Designing an antibody against a Xanthomonas PTS EIIA domain

The binder covers a mixed surface of loops and helices, where a hydrophobic patch lies beside histidines and a flank of arginines and glutamate. This surface belongs to the PTS EIIA type-2 domain of the multiphosphoryl transfer protein from Xanthomonas campestris pv. campestris.

Target sequence: APVTPDLVRLRATARDKDDAIAQAAQLLVAAGCVAPGYDASMRRREGLANTFLGHGLAIPHGVGEDRHLVRRDGIAVLQLPEGVEWNPGQTTRLVVGIAAQSDTHITLLRRLTRLIQDPAQLEALFTTDDPAVIVAALTGD

Starting antibody Fv: VH: QITLKESGPTLVKPTQTLTLTCTFSGFSFPLYVIKISWIRQPPGKALEWLALINSDDNKSNNPSLKSRLTVTKDTSKNQVVLTMTNMDPVDTATYYCARSDVFISFGYWGQGTLVTVSS VL: DIQMTQSPSSLSTSVGDRVTITCRASQGEYGPRAWYQQKPGKAPKLLIYEASSLLSGVASRFSGSGSGTDFTFTISSLQPEDVATYFCQQDQKDPYTFGQGTKLEIK

Predicted structure:
């Protein structure tokens, strides 16, 4: 699975959207999922069409033409209990940064869609102190 | 299996209002990420994106058509409806509905319906 | 509006040949990251999304690349079933816009 406990950062804070994206990218770099420069790619992609899903979720990822920077599939998760403004009036509490060479991002989107329909489970992801809760929710087991 | 199908009149007189319905199945309309668009193609010409609507009733229209377009939805019937006023022979085209999301552009299309506008 | 200019407008070549189609956006960062195949009487079929990602079920001989304003679609070895019109699309800025198409034929 592309999500592991070392890709989850609980109880983080971010000054703004760009800082949140940078932190997610740092997790992906540290885990060896992406080459350096992927953070700039993610910010570029966010500027073209933002990745806010509603319900406190965002899924930043790189532009498609930078896919060569992805070394292996990885999903970084940044939990922001205090939130960060993603767009005017829209707050993100869970940042799910995606590096994918395969269909991993499509599977993840389907999983996140189901979670949005269960507000109690989604709130548990925003507040848990256990990275395994987040990993289980995003891998479908 | 995800499907979309367009329905409505195939012949419209100039100045009349066109109403087309897109009926879809195999997915629900539960979030911002899924968008249904209307796209048309005049015979032998390029595709032209007309409008979209998402699950939260956010809408966007092609500004070249100004206020001629209205898009609405009925999620209980899995339907999206396009209304286009003041039809003209240049609006003769095959009209498609299509689904997109944050990653994949128009990955699912209806079969299209040819609408002829004749004087 | 972001205009998409495809080249060439038509192409006639042989089975097994490499096919290259280019698409240029009128404005910098809104380049065409999607590519479609359309056969007569049929709806368009998405082949490439996000510049270089192949949709599931699409043959590996199809590929996409590019950055900025200039993007390229390639068929590595043309097959008879690839006779169709191909077009690019930018999906980044409303209104979404499509290239005029490239009609591909076999000699």
């Amino acid at each position: 699975a592309p999500v592991t406990p070392d890709l989850v950062r609980l109880r983080a804070t971010a000054r703004d959207k760009d800082d949140a994206i940078a932190q997610a990218a740092q997790l992906l770099v540290a885990a060896g999922c992406v080459a350096p420069g992927y953070d700039a790619s993610m910010r570029r992609r966010e500027g073209l069409a933002n990745t806010f899903l509603g319900h406190g979720l965002a899924i930043p990822h790189g532009v498609g033409e930078d896919r060569h920077l992805v070394r292996r599939d990885g999903i970084a998760v940044l939990q922001l209990p205090e939130g960060v403004e993603w767009n005017p009036g829209q707050t993100t509490r869970l940042v799910v940064g995606i590096a994918a060479q395969s269909d991993t991002h499509i599977t993840l989107l389907r999983r996140l869609t189901r979670l949005i329909q269960d507000p109690a489970q989604l709130e548990a992801l925003f507040t848990t102190d256990d990275p395994a809760v987040i990993v289980a929710a995003l891998t479908g087991d | 299996q995800i499907t979309l199908k367009e329905s409505g009149p195939t012949l419209v007189k100039p100045t009349q209002t066109l109403t087309l319905t897109c009926t879809f199945s195999g997915f629900s309309f539960p979030l911002y990420v899924i968008k249904i668009s209307w796209i048309r193609q005049p015979p032998g010409k390029a595709l032209e994106w007309l409008a979209l609507i998402n699950s939260d009733d956010n809408k966007s229209n092609n500004p070249s058509l100004k206020s001629r377009l209205t898009v609405t939805k009925d999620t209980s019937k899995n339907q999206v409806v396009l209304t286009m006023t003041n039809m003209d022979p240049v609006d003769t085209a095959t009209y498609y509905c299509a689904r997109s999301d944050v990653f994949i552009s128009f990955g699912y299309w209806g079969q299209g319906t040819l609408v002829t506008v004749s004087s | 509006d972001i205009q998409m200019t495809q080249s060439p407008s038509s192409l006639s070549t042989s089975v097994g040949d490499r096919v290259t189609i280019t698409c240029r956006a009128s404005q910098g960062e809104y380049g065409p990251r999607a590519w479609y195949q359309q056969k007569p009487g049929k709806a368009p079929k998405l082949l490439i999304y996000e510049a270089s990602s192949l949709l599931s079920g699409v043959a590996s001989r199809f590929s996409g690349s590019g950055s900025g304003t200039d993007f390229t679609f390639t068929i590595s070895s043309l097959q008879p079933e690839d006779v169709a019109t191909y077009f690019c699309q930018q999906d980044q800025k409303d209104p979404y816009t499509f290239g005029q198409g490239t009609k591909l034929e076999i000699k």

Binder residues carry the prefix VH or VL, and all others belong to the target. Numbering runs sequentially along each chain, without an antibody scheme. All structures and binding effects here are computed, and only experiments could confirm them.

At the start, VH F103 in CDR-H3 sits among I59, H61, I98, H105 and L109, while VH L31 in CDR-H1 rests on T113 and I116. On the charged flank, VL R33 pairs with E65 and VL E50 with R67. Each step alters the parent, meaning the best design so far.

1. Where does VH P30K with VL Q92Y belong: stronger binder, weaker binder or no change? Essentially no change is predicted, and the parent stays. In CDR-H1, lysine lies against T113 and Q117, which proline only grazes, and in CDR-L3, tyrosine turns a light touch on L48 into packing on L48 and A49. VH Y32 gains a backbone hydrogen bond to L53, but VL R33 loses its salt bridge, so gains and losses may cancel.

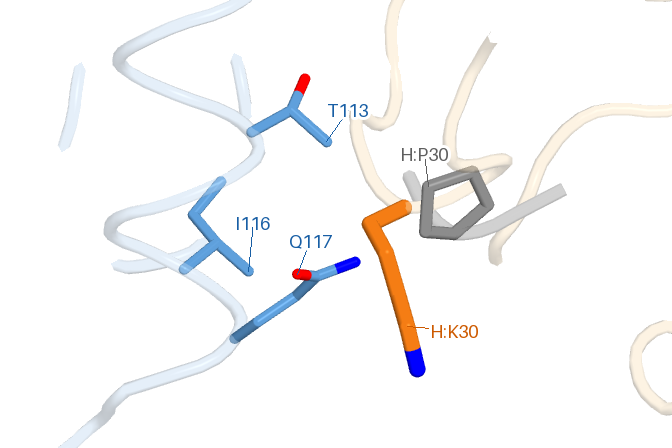
VH P30K is shown with the old side chain gray, the new one orange, and target residues T113, I116 and Q117 blue. Here and below, any dashes link polar atoms that lie close in one sampled model; only those that persist from model to model count as bonds in the text.

2. Does VH L31N with VL R33Q improve or worsen binding? It worsens predicted binding greatly. The swaps remove the leucine that covers T113 and I116 and the CDR-L1 charge that pairs with E65. The variant cannot be placed reliably on the target, so its contacts are unknown. A polar asparagine may be a poor substitute on that largely nonpolar helix face.

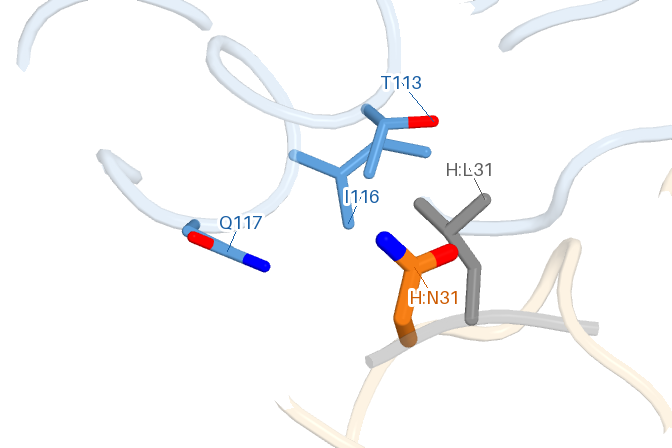
VH L31N is shown with T113, I116 and Q117.

3. What is the net effect of VL R33K with VL Q92Y? A net loss in modelled binding. Lysine keeps the positive charge but only brushes E65, without arginine's salt bridge. Tyrosine, replacing a glutamine that hardly reaches L48, packs against L48 and R45 and hydrogen-bonds to the latter. Elsewhere, VL Y49 loses its hydrogen bond to H105. The new contacts apparently fail to cover the losses.

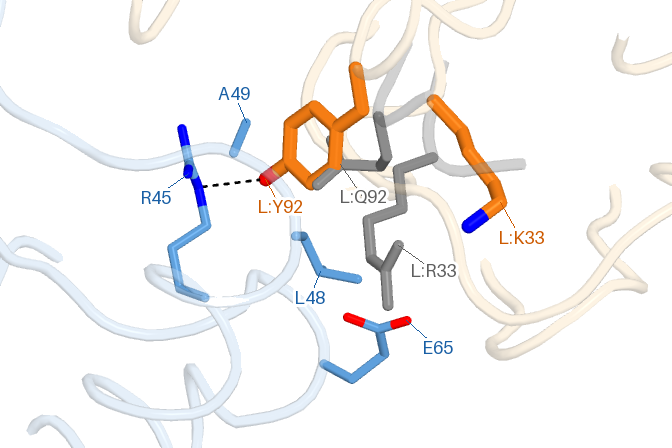
VL Q92Y and VL R33K appear with R45, L48, A49 and E65.

4. Does VH P30D with VH Y32E make a stronger binder, a weaker one or neither? A far weaker one, by prediction. The original CDR-H1 residues make only glancing contacts, proline with T113 and Q117 and tyrosine with F52 and L53. No dependable pose emerges for the variant. One possible reason is the cost of stripping water from two carboxylates near a hydrophobic surface.

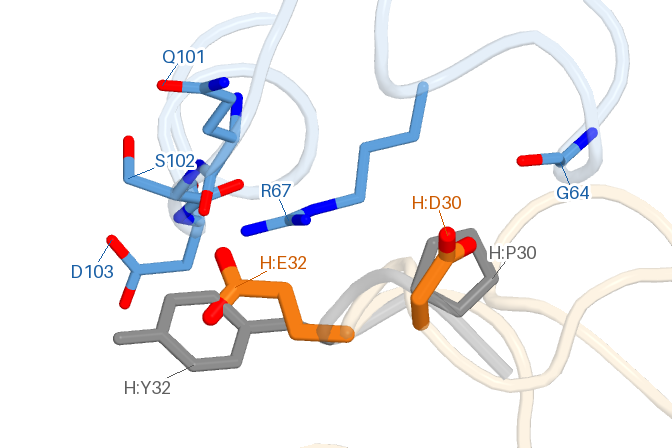
VH Y32E and VH P30D appear with G64, R67, Q101, S102 and D103, with the old binder laid onto the new pose.

5. Can you tell whether VL R33Y with VL Q92E helps or harms binding? It is predicted to do severe harm. Tyrosine cannot replace the salt bridge to E65, and glutamate puts a charge where glutamine skims the nonpolar L48. The modelled complex is too uncertain to show which swap matters more.

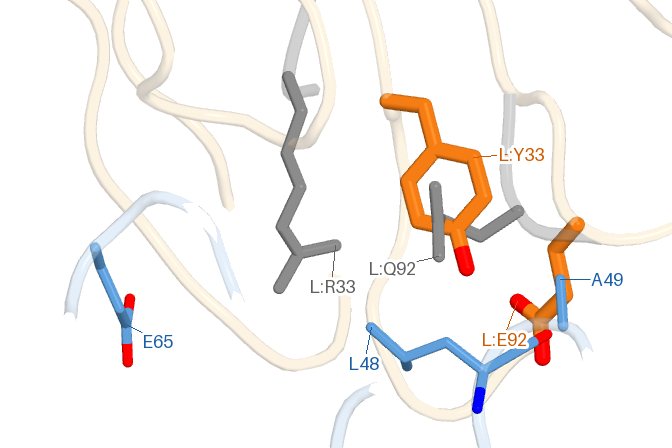
VL R33Y and VL Q92E are drawn with L48, A49 and E65.

6. What happens to binding overall with VL E29L and VL Q92A? A large loss is computed. Both original side chains, in CDR-L1 and CDR-L3 respectively, only graze L48, and the variant has no trustworthy placement. Such faint starting contacts do not explain so large a drop.

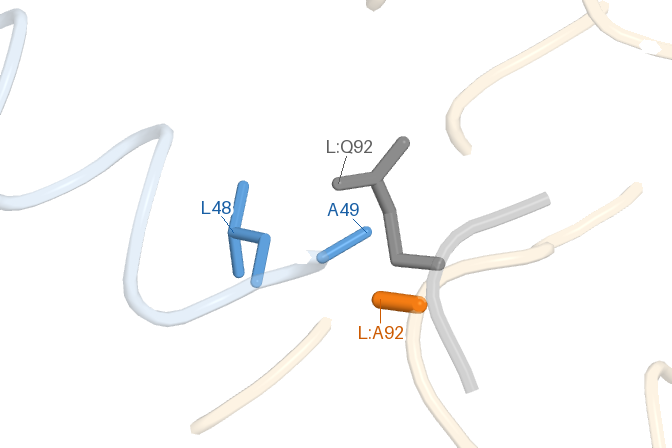
VL Q92A is shown with L48 and A49.

7. How would you sort VH P30I with VH D56L: stronger, weaker or unchanged? Stronger, in the prediction, and this variant becomes the parent. Isoleucine packs against T113, I116 and Q117, a helix face that proline scarcely reaches. In CDR-H2, leucine brushes Q90, whereas aspartate has no stable partner. VH Y32 also gains a backbone hydrogen bond to L53, while VH V33 leaves L109. Better nonpolar cover of the helix is a plausible cause, though either swap may contribute.

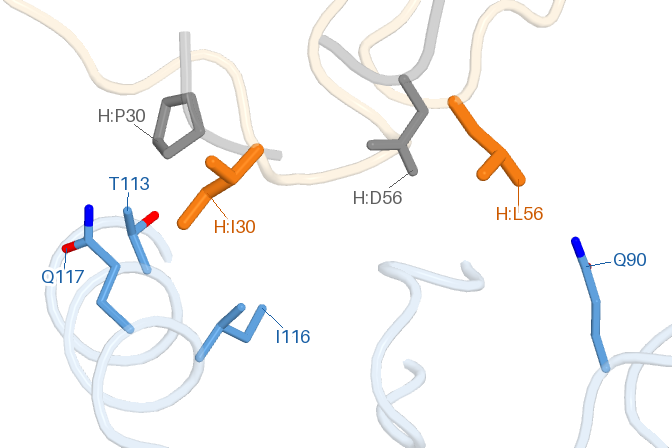
VH P30I and VH D56L appear with Q90, T113, I116 and Q117.

8. Is binding improved or worsened by VH Y32G with VH N58E? Modelled binding improves slightly, and both swaps carry forward. Glycine gives up the tyrosine's packing on F52, L53 and G54 but keeps the backbone bond to L53. In CDR-H2, glutamate hydrogen-bonds to Q90, where asparagine has no lasting contact. VH L56 now settles on F52 and G54, perhaps using room the ring vacates, although some packing is lost elsewhere.

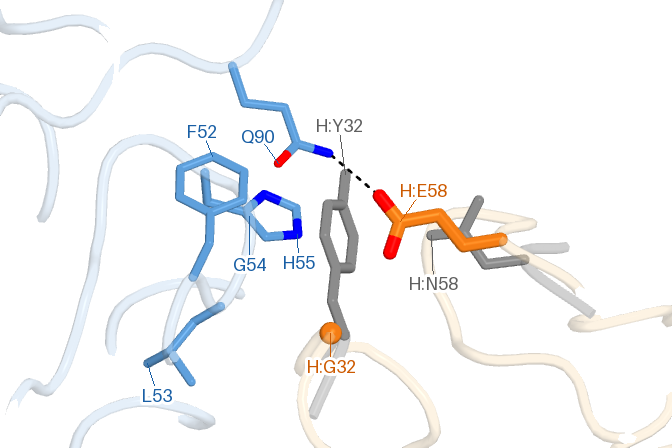
VH Y32G and VH N58E are drawn with F52, L53, G54, H55 and Q90.

9. What is the net result of VL E29L with VL R33L? A net gain in predicted binding, giving a new parent. VL position 29 trades a faint contact with L48 for one with E65, and VL L33 gives up the E65 salt bridge without finding another partner. Nearby, VL Y30 gains packing on R44 and V63 and a backbone hydrogen bond to E65. CDR-L1 may therefore sit better as a whole, enough to outweigh the links to R67 that VL E50 and VL S53 also lose.

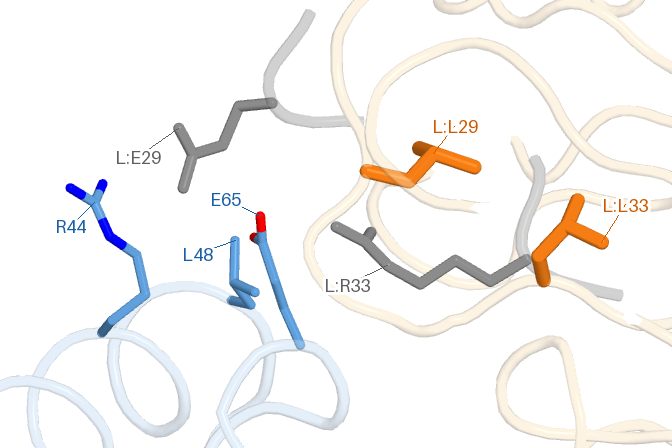
VL R33L and VL E29L appear with R44, L48 and E65.

10. Is the VH I30L and VH F103T variant stronger, weaker or the same? It is computed to be far weaker. Leucine keeps I116 and Q117, loses T113 and makes a backbone hydrogen bond to H55. Threonine merely brushes R45, abandoning the phenylalanine's place among I59, H61, I98, H105 and L109. Emptying that pocket is the likelier cause, since a small polar side chain cannot fill the space of an aromatic ring.

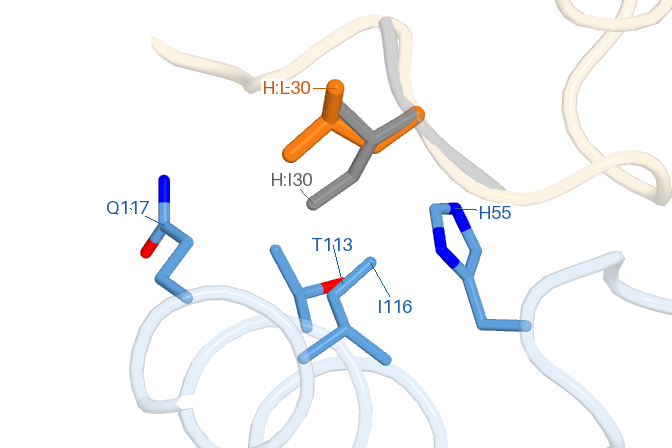
VH I30L is shown with H55, T113, I116 and Q117.

11. Do VH G32M and VH L56Y improve binding or worsen it? They are expected to worsen it. Methionine keeps the backbone bond to L53 and adds packing on F52, L53 and Q90. Tyrosine, however, only skims L53, G54 and H55, where leucine rests on F52 and G54, and VH E58 loses its bond to Q90. The two larger side chains may compete for space along the same target loop.

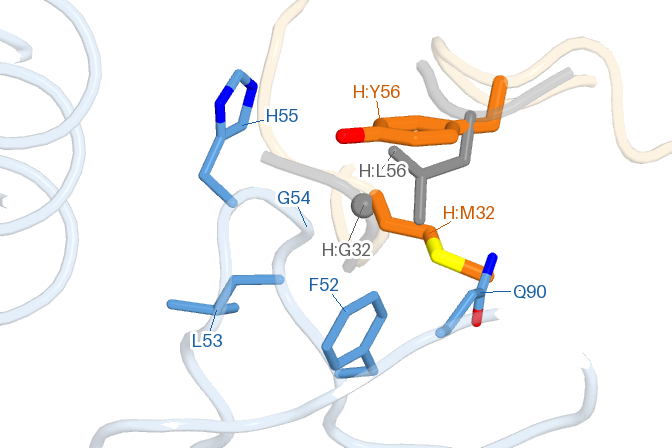
VH G32M and VH L56Y are drawn with F52, L53, G54, H55 and Q90.

12. On balance, what do VH L31H and VH V102W do to binding? They bring a large predicted loss. In the parent, VH L31 lies on L53 and L109, while VH V102 in CDR-H3 touches H61 and bonds through its backbone to R45. The variant has no reliable pose to inspect, but histidine may be too polar for the first site, or tryptophan too bulky for the second.

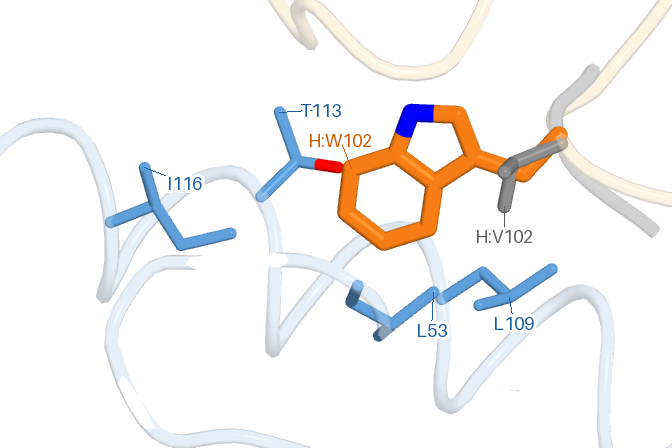
VH V102W appears with L53, L109, T113 and I116, with the old binder laid onto the new pose.

13. Which describes VH D101T with VL P32D: stronger binder, weaker binder or no change? A stronger binder is predicted, and it becomes the parent. The CDR-H3 swap gives up only a slight touch on L109. In CDR-L1, aspartate forms a salt bridge with R45, where proline has no regular partner. VL E50 now pairs with both R45 and R67, and VH I104 packs on I106, although VH V102 loses its bond to R45. Matching the arginines with acids probably helps, but the threonine may share the credit.

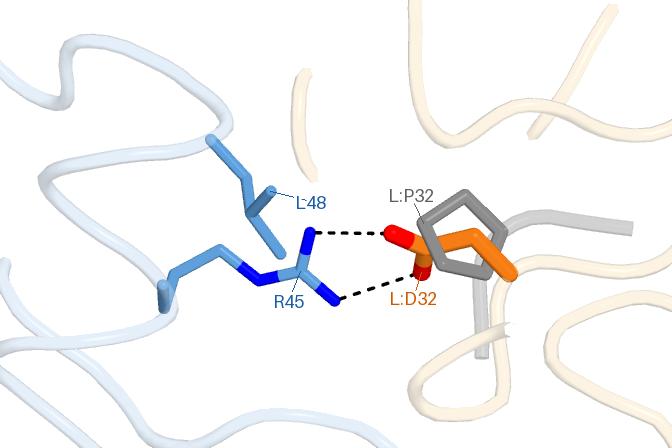
VL P32D is shown with R45 and L48.

14. Can you say whether VH G32Q with VH G107S improves or worsens binding to the target? It worsens modelled binding sharply. Glutamine retains the backbone bond to L53 and adds packing on F52, L53 and G54, while VH position 107 in CDR-H3 has no steady target contact before or after. Meanwhile VH L56 loses F52, VH L31 loses L109 and VH V33 loses I59. Glutamine may displace its neighbours, or serine may disturb the shape of CDR-H3.

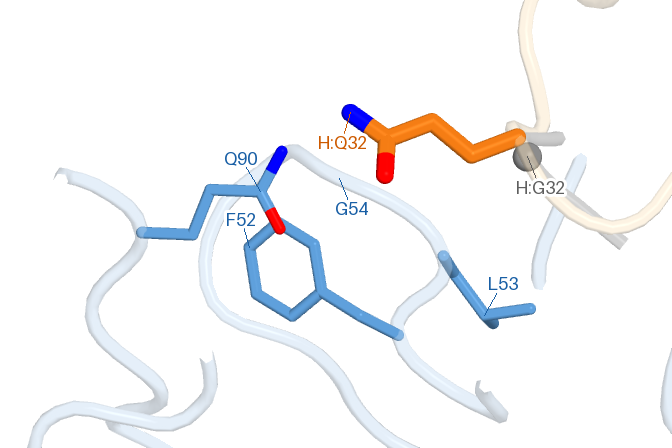
VH G32Q is drawn with F52, L53, G54 and Q90.

15. What net change follows from VH L56A with VL Q92M? A loss in computed binding. Alanine gives up the leucine's hold on F52 and G54, whereas methionine lies on L48 just as glutamine does in this parent. Hydrogen bonds from VH E58 to Q90 and from VL Y30 to G64 also disappear. The contacts suggest that alanine is too short to reach the target loop.

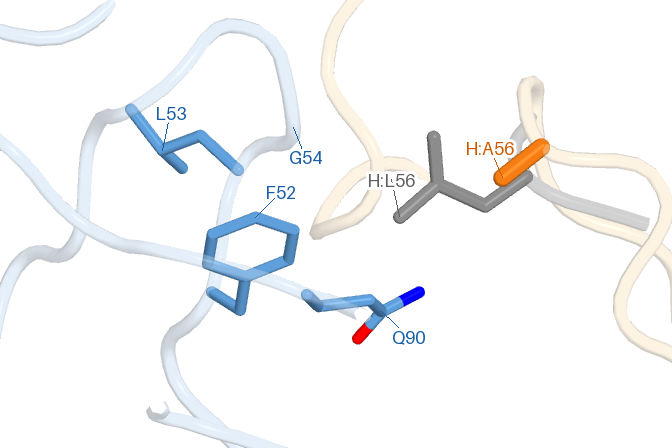
VH L56A appears with F52, L53, G54 and Q90.

16. Would you class VH E58N with VL D32I as stronger, weaker or unchanged? The prediction is weaker. Asparagine only grazes Q90, losing the longer glutamate's hydrogen bond. Isoleucine packs against R45 and L48 but cannot form the aspartate's salt bridge. Both swaps remove a polar pairing, and packing on I116, I106 and V63 slips too, so the blame cannot be assigned to one.

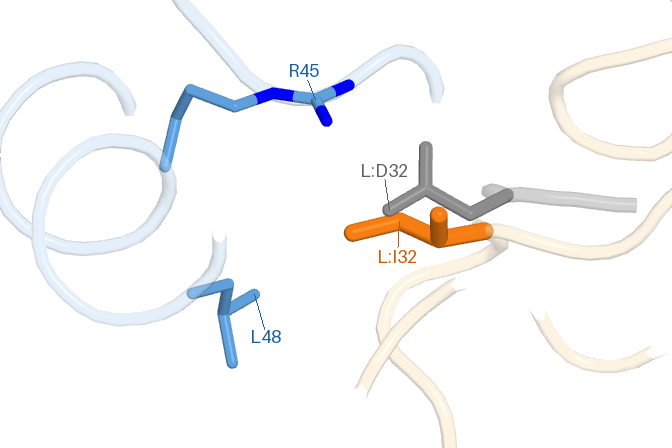
VL D32I is shown with R45 and L48.

17. Does VH S28Y with VL Y30R help or hurt binding? It hurts predicted binding badly. In CDR-H1, tyrosine rests on T113 and Q117, which serine hardly touches. Arginine keeps the backbone bonds and most of the packing of VL Y30 and adds a salt bridge to E65, but it brings a positive charge close to R44. VL D32 also loses its bridge to R45. Repulsion on this arginine-rich flank may outweigh the new pairing.

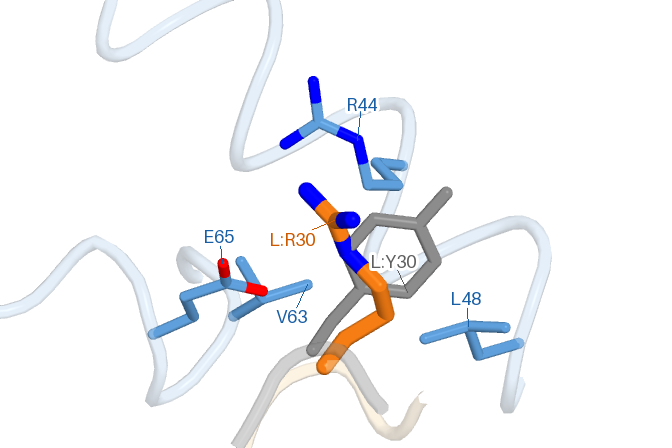
VL Y30R is drawn with R44, L48, V63 and E65.

The best design is the parent made in step 13, which has a confidently modelled interface and is predicted to bind far better than the start. It carries VH P30I, VH Y32G, VH D56L, VH N58E and VH D101T, together with VL E29L, VL P32D and VL R33L.

Final sequences: VH: QITLKESGPTLVKPTQTLTLTCTFSGFSFILGVIKISWIRQPPGKALEWLALINSLDEKSNNPSLKSRLTVTKDTSKNQVVLTMTNMDPVDTATYYCARSTVFISFGYWGQGTLVTVSS VL: DIQMTQSPSSLSTSVGDRVTITCRASQGLYGDLAWYQQKPGKAPKLLIYEASSLLSGVASRFSGSGSGTDFTFTISSLQPEDVATYFCQQDQKDPYTFGQGTKLEIK

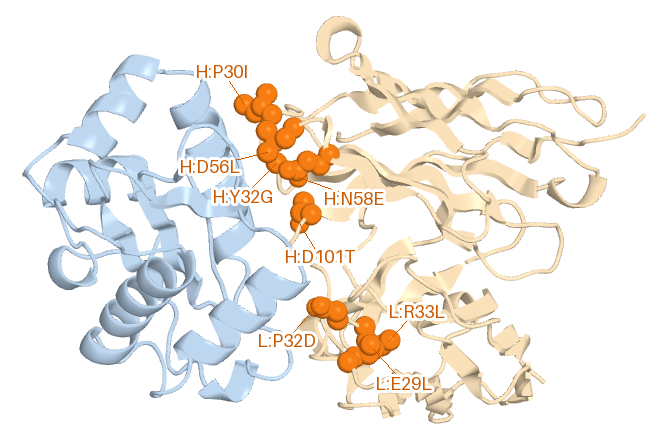
The whole final complex shows the target in pale blue and the binder in pale orange, with side chains that differ from the start as orange spheres.

Because the swaps come in pairs, what this target wants at any single position is an inference. The predictions favor a hydrophobic centre supplied by VH: an aromatic ring at VH 103 among I59, H61, I98, H105 and L109, isoleucine at VH 30 against the helix bearing I116, and leucine at VH 31 on L53 and L109. Along the F52 to G54 loop, they favor glycine at VH 32, bonding through its backbone and leaving room for leucine at VH 56, with glutamate at VH 58 reaching Q90.

On the charged flank, they favor acids at VL 32 and VL 50 facing the arginines R45 and R67, and an uncharged aromatic at VL 30 lying over R44 and V63. The starting salt bridge to E65 appears dispensable when CDR-L1 makes backbone bonds there instead.

The predictions argue against shrinking VH F103, placing polar residues at VH 31, adding acids to CDR-H1, crowding VH 32 and VH 56, trimming VH L56 to alanine, or bringing positive charge near R44. They also caution against judging a swap by its own new contacts, since its neighbours may be losing theirs.